Substitutions in a minibinder against a Rhodococcus SnoaL-like domain-containing protein

Target sequence: MTSPTAAAAKNAETIRAFADGQNNIDRQAIEALLTEDATFYPGARDALFEGREAFLDALLGWLNNHEDGRFKILTEIYTDDEAVNEWRFVAKTKDGADVDTHGIDYFKLRDGKILSKSSFRKV

Starting binder, the first reference: MIILKIKGDFDKDEFIEIILKFRKKNPLPIYINPQKNETNIFAKKKYKKTLKKLKKELEKNGYDVEMKEL

Every structure and binding outcome here is a computed prediction; nothing has been measured.

1. Binder Pro34, in strand 2, only grazes target Arg45 and Asp46. Weaker or stronger: the binder with p.Pro34Glu? Prediction: Much stronger. Glu34 forms a salt bridge with Arg45 and a backbone hydrogen bond with Asp46, while binder Ile32 gains one with target Arg121. Complementary charge and a backbone NH, which proline lacks, probably outweigh two salt bridges lost elsewhere. This mutant becomes the reference.

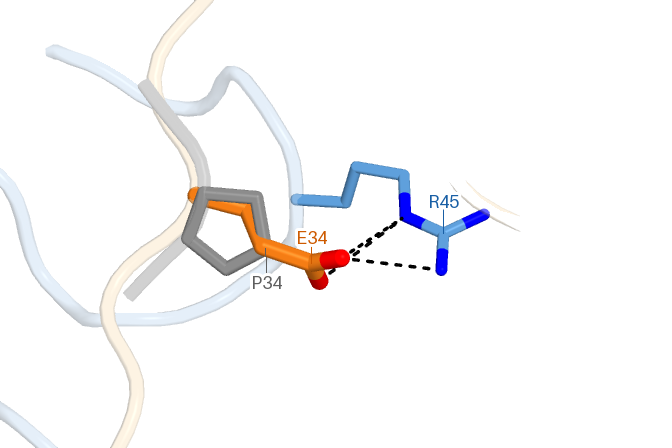
Substitution p.Pro34Glu beside target Arg45, with the old side chain gray, the new one orange and target residues blue. Dashes in these pictures mark polar contacts in a single prediction; the text follows the consensus of the predictions, so the two can differ.

2. Binder Tyr31 lies against target Gly103, Ile104 and Phe120 to Lys122; its neighbour Ile32 contacts Arg121 and Val123. Would the binder bind better or worse after p.Tyr31Gly/p.Ile32Leu? Prediction: Much worse, apparently. Leu32 preserves its contacts, but Gly31 hardly reaches the target, making the missing ring the likelier cause.

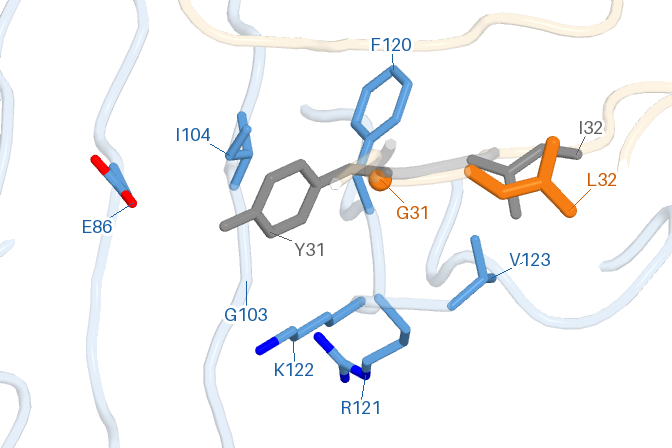
Substitutions p.Tyr31Gly/p.Ile32Leu near target Ile104, Phe120 and Val123.

3. Binder Arg23, in helix 1, hydrogen-bonds to the backbone of target Val123, and loop residue Lys36 makes a backbone hydrogen bond to target Asp46. Is complex formation favoured or disfavoured by p.Arg23Leu/p.Lys36Asn? Prediction: Strongly disfavoured. Both bonds disappear, leaving only glancing contacts. Either loss could be responsible.

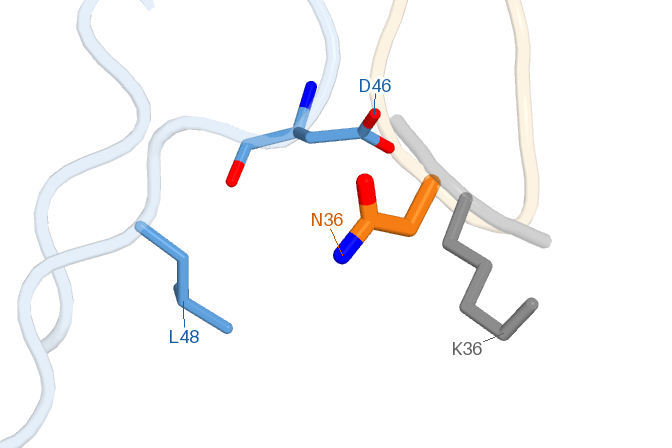
Substitution p.Lys36Asn near target Asp46 and Leu48.

4. Binder Lys12, in helix 1, rests on target Arg45 and pairs with Asp46. Tyr31 covers the Ile104 and Phe120 patch, and Lys36 bonds to Asp46. Does binding survive p.Lys12Tyr/p.Tyr31Asp/p.Lys36His intact? Prediction: No, it weakens sharply. No reliable binding arrangement emerges. Removing a salt bridge and putting a carboxylate on a hydrophobic patch are both plausible causes.

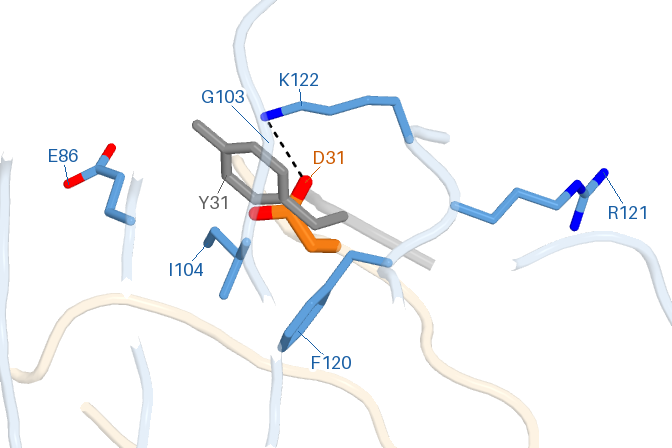
Substitution p.Tyr31Asp near target Ile104, Phe120 and Lys122.

5. Binder Asp13 and Glu34 both form salt bridges with target Arg45. Does p.Asp13Lys/p.Glu34Val weaken binding? Prediction: Yes, greatly. The binder's placement becomes uncertain, probably because Arg45 loses both acidic partners and faces a positive charge instead.

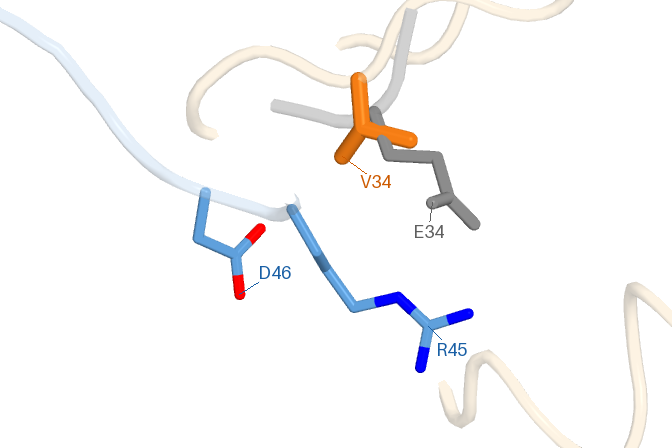
Substitution p.Glu34Val, overlaid on the reference pose, beside target Arg45 and Asp46.

6. Binder Ile30 pairs its backbone with target Val123, Tyr31 covers the Ile104 patch, and Asn40, in strand 3, touches Phe120. How does p.Ile30Leu/p.Tyr31Phe/p.Asn40Met change affinity for the target? Prediction: Probably raises it. Leu30 keeps its contacts, Phe31 adds target His102, and Met40 adds Tyr106. Broader nonpolar packing may explain the gain, though no single substitution can be credited. All three enter the reference.

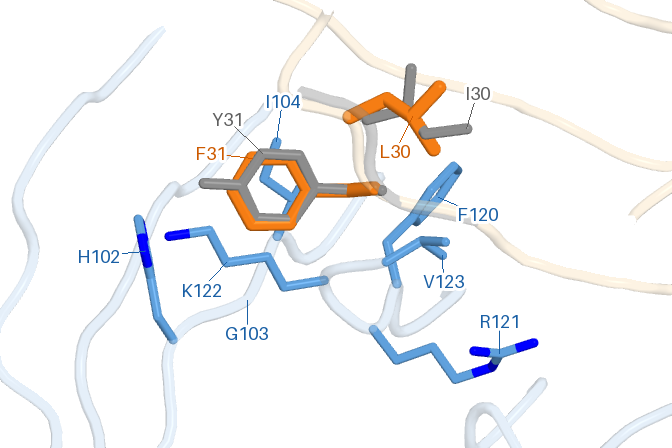
Substitutions p.Ile30Leu/p.Tyr31Phe near target His102, Ile104, Phe120 and Val123.

7. Binder Gln35 rests on target Tyr41 and hydrogen-bonds to Ser118; Leu70, in strand 4, brushes Ile77, Glu82, Val84 and Tyr106. Weaker or stronger: the binder with p.Gln35Leu/p.Leu70Ser? Prediction: Much weaker. The model finds no dependable pose. Each substitution reverses its position's polarity, but the contacts do not reveal which matters.

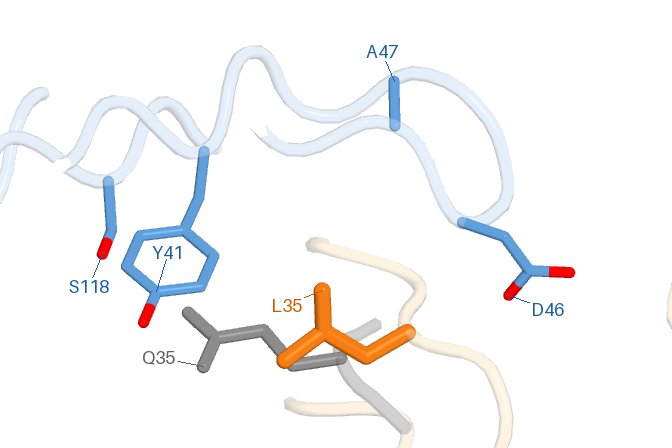
Substitution p.Gln35Leu near target Tyr41 and Ser118.

8. Binder Asn33 touches target Phe120 and hydrogen-bonds to the Ser119 backbone; loop residue Lys44 bonds to Thr75 and pairs with Glu86. Would the binder bind better or worse after p.Asn33Ile/p.Lys44His? Prediction: Far worse. Ile33 meets target Ile104, Tyr106 and Ser118 instead, His44 makes no lasting contact, and binder Met1 loses its packing. Two lost polar anchors probably outweigh the new contacts.

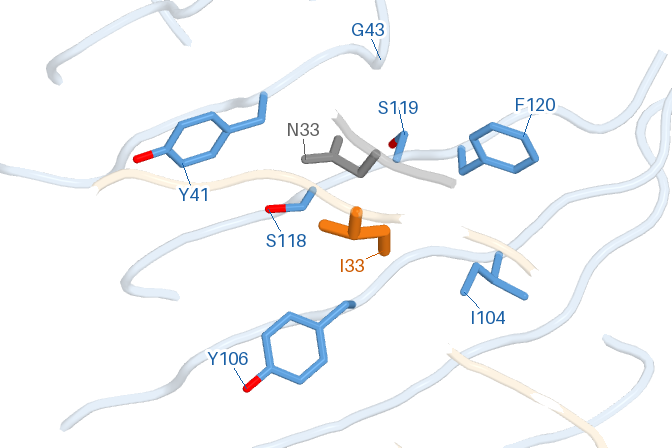
Substitution p.Asn33Ile near target Ser118, Ser119 and Phe120.

9. Binder Phe31 spans target His102 to Ile104 and Phe120 to Lys122. Is complex formation favoured or disfavoured by p.Phe31Ile? Prediction: Heavily disfavoured. No convincing complex forms. Isoleucine is also hydrophobic, so this lone substitution suggests that the patch needs a broad, flat ring.

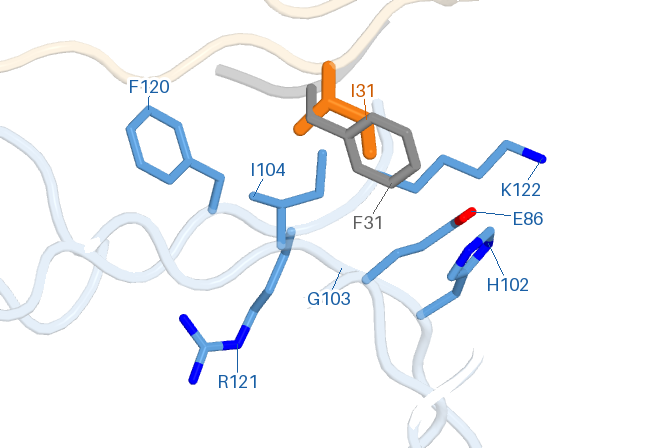
Substitution p.Phe31Ile near target His102, Ile104 and Phe120.

10. Binder Glu34 now forms salt bridges with target Arg45 and Arg121, besides its backbone bond to Asp46. Does binding survive p.Glu34Ala intact? Prediction: No, it weakens greatly. Ala34 keeps the backbone bond but neither bridge, and binder Lys12 loses its bridge to Asp46. The carboxylate thus seems important beyond simply replacing proline.

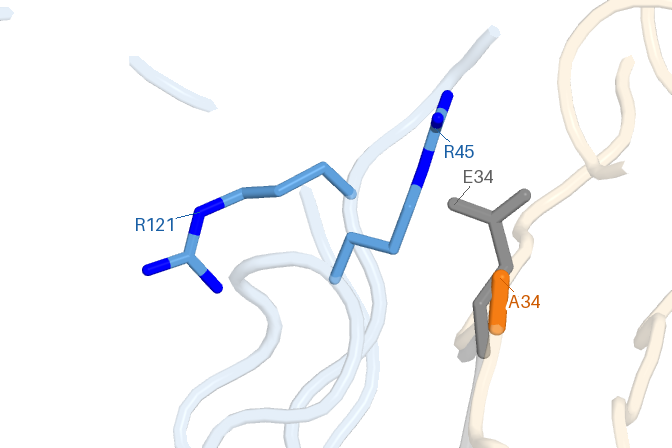
Substitution p.Glu34Ala near target Arg45 and Arg121.

11. Binder Phe31 covers the Ile104 patch, Glu34 pairs with target Arg45 and Arg121, and Lys44 with Glu86. Does p.Phe31Ile/p.Glu34Ile/p.Lys44Leu weaken binding? Prediction: Yes, severely. The binder cannot be placed reliably. Ile31 alone does this in mutant 9, and removing the salt bridges probably compounds the damage.

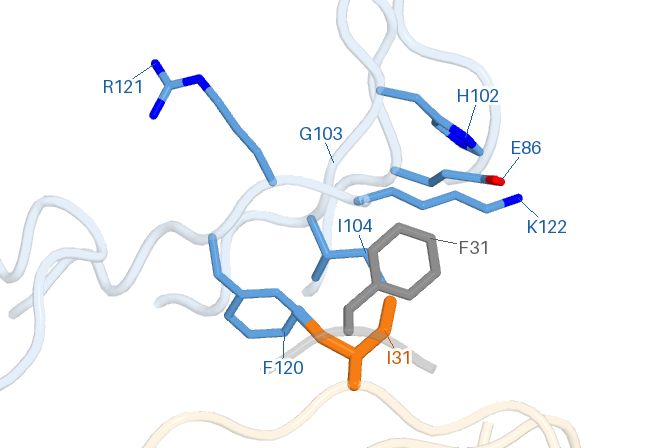
Substitution p.Phe31Ile near target Ile104, Phe120 and Lys122.

12. Binder Ile3, in strand 1, touches target Tyr106, while Met40 touches Tyr106 and Phe120. How does p.Ile3Met/p.Met40Leu change affinity? Prediction: Probably leaves it unchanged. Met3 retains Tyr106 and Leu40 retains only Phe120, suggesting tolerance for similar nonpolar side chains. Binder Gln35 loses its bond to target Ser118, so that bond alone may not explain mutant 7. The reference stays.

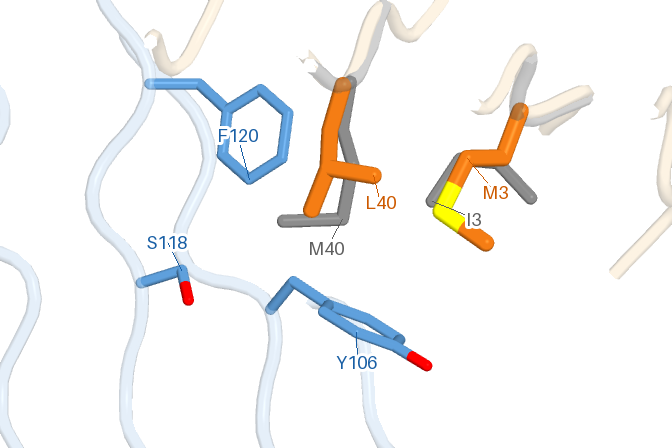
Substitutions p.Ile3Met/p.Met40Leu near target Tyr106, Ser118 and Phe120.

13. Binder Asn33 sits against target Phe120, bonded to the Ser119 backbone. Weaker or stronger: the binder with p.Asn33Tyr? Prediction: Much weaker. Tyr33 contacts target Tyr41, Ser118 and Phe120 but, like Ile33, lacks the Ser119 bond. Binder Ile3, Lys12 and Gln35 also lose contacts. Extra packing apparently cannot replace that hydrogen bond.

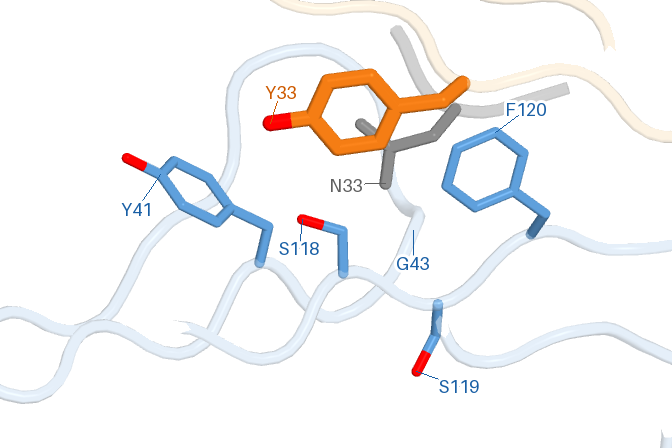
Substitution p.Asn33Tyr near target Tyr41, Ser119 and Phe120.

14. Binder Lys5 hydrogen-bonds to target Tyr106 near the like-charged Lys108; Phe42, in strand 3, contacts Val84, Ile104, Tyr106 and Phe120. Would the binder bind better or worse after p.Lys5Ile/p.Phe42Trp? Prediction: Worse, apparently. Ile5 makes no consistent contact. Trp42 keeps the same partners, but binder Met1, Ile3 and Phe31 lose some packing, perhaps because the larger ring crowds the interface.

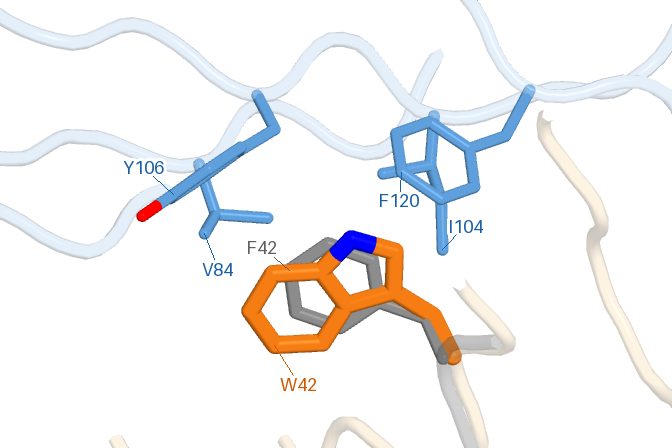
Substitution p.Phe42Trp among target Val84, Ile104, Tyr106 and Phe120.

15. Binder Phe42 occupies that same hydrophobic patch, and Lys44 engages target Thr75 and Glu86. Is complex formation favoured or disfavoured by p.Phe42Met/p.Lys44Tyr? Prediction: Favoured. Met42 keeps all its partners except Val84, Tyr44 both rests on and hydrogen-bonds to Glu86, and binder Leu70 gains packing on target Tyr106. Flexible methionine may fit more easily while tyrosine preserves a polar link, but their contributions are not separated. Both join the reference.

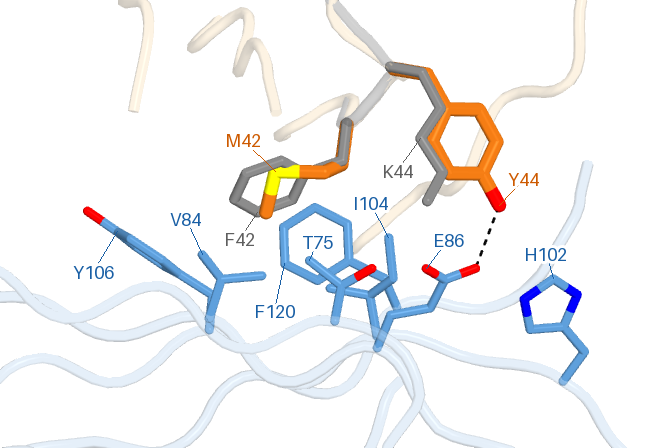
Substitutions p.Phe42Met/p.Lys44Tyr near target Glu86, Ile104, Tyr106 and Phe120.

16. Binder Asn33 bonds to target Ser119, and Leu70 now lies on Ile77 and Tyr106. Does binding survive p.Asn33His/p.Leu70Ile intact? Prediction: Yes, about intact. His33 reaches Tyr41 and Ser118, as Tyr33 does, yet keeps the Ser119 bond, which may be why it is tolerated. Ile70 shifts to target Thr79, Glu82 and Val84. Neither substitution is retained.

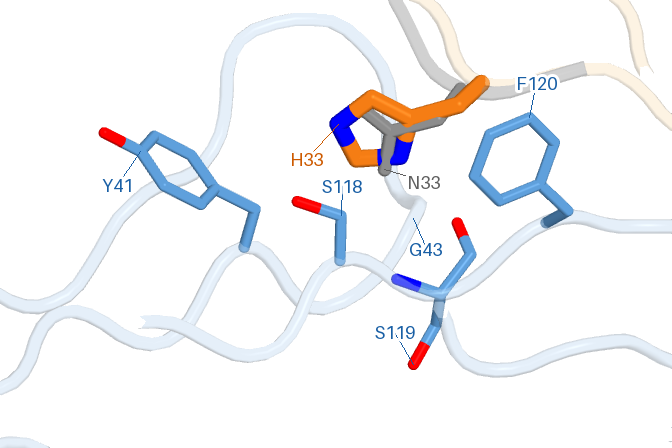
Substitution p.Asn33His near target Tyr41, Ser119 and Phe120.

17. Binder Leu70 contacts target Ile77 and Tyr106. Does p.Leu70Ile alone weaken binding? Prediction: No, binding looks unaffected. Ile70 again moves to Thr79, Glu82 and Val84, seemingly trading one contact patch for another. Binder Lys5 loses its bond to Tyr106 without evident cost. The reference stands.

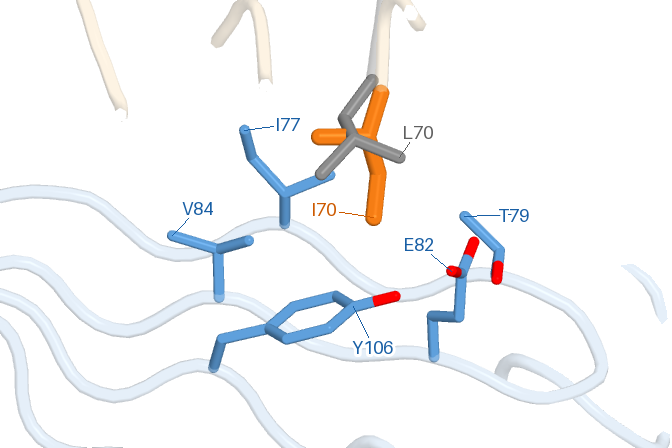
Substitution p.Leu70Ile near target Ile77, Thr79, Glu82, Val84 and Tyr106.

The best design overall is mutant 15, predicted to bind far more strongly than the starting binder. It carries p.Ile30Leu/p.Tyr31Phe/p.Pro34Glu/p.Asn40Met/p.Phe42Met/p.Lys44Tyr.

Final sequence: MIILKIKGDFDKDEFIEIILKFRKKNPLPLFINEQKNETMIMAYKKYKKTLKKLKKELEKNGYDVEMKEL

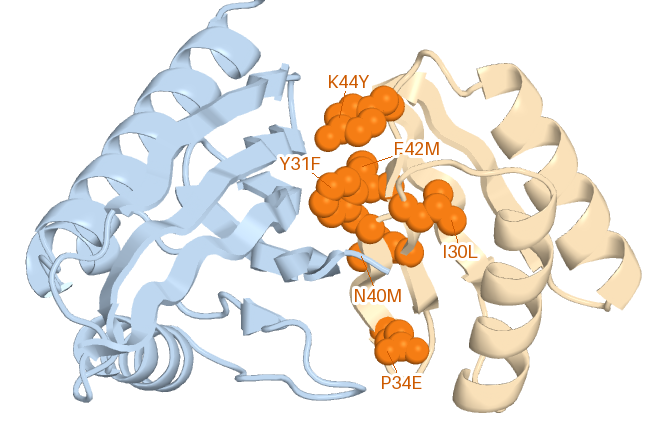
The final complex, with the target pale blue, the binder pale orange and side chains that differ from the start as orange spheres.

The predictions favour a binder whose strand 2 pairs with the target's C-terminal backbone and carries three key side chains. Position 31 needs an aromatic ring over target Ile104 and Phe120. Position 33 needs a hydrogen bond to the Ser119 backbone, which asparagine or histidine supplies. Position 34 favours glutamate, pairing with target Arg45 and Arg121.

With less certainty, they favour medium-sized nonpolar residues at binder positions 40 and 42, a partner for target Glu86 at 44, and leucine or isoleucine at 70. Binder Lys12, Asp13, Arg23, Gln35 and Lys36 are worth keeping, though none is tested alone. The predictions argue against nonaromatic residues at 31, isoleucine or tyrosine at 33, loss of the acid at 34 and, tentatively, tryptophan at 42.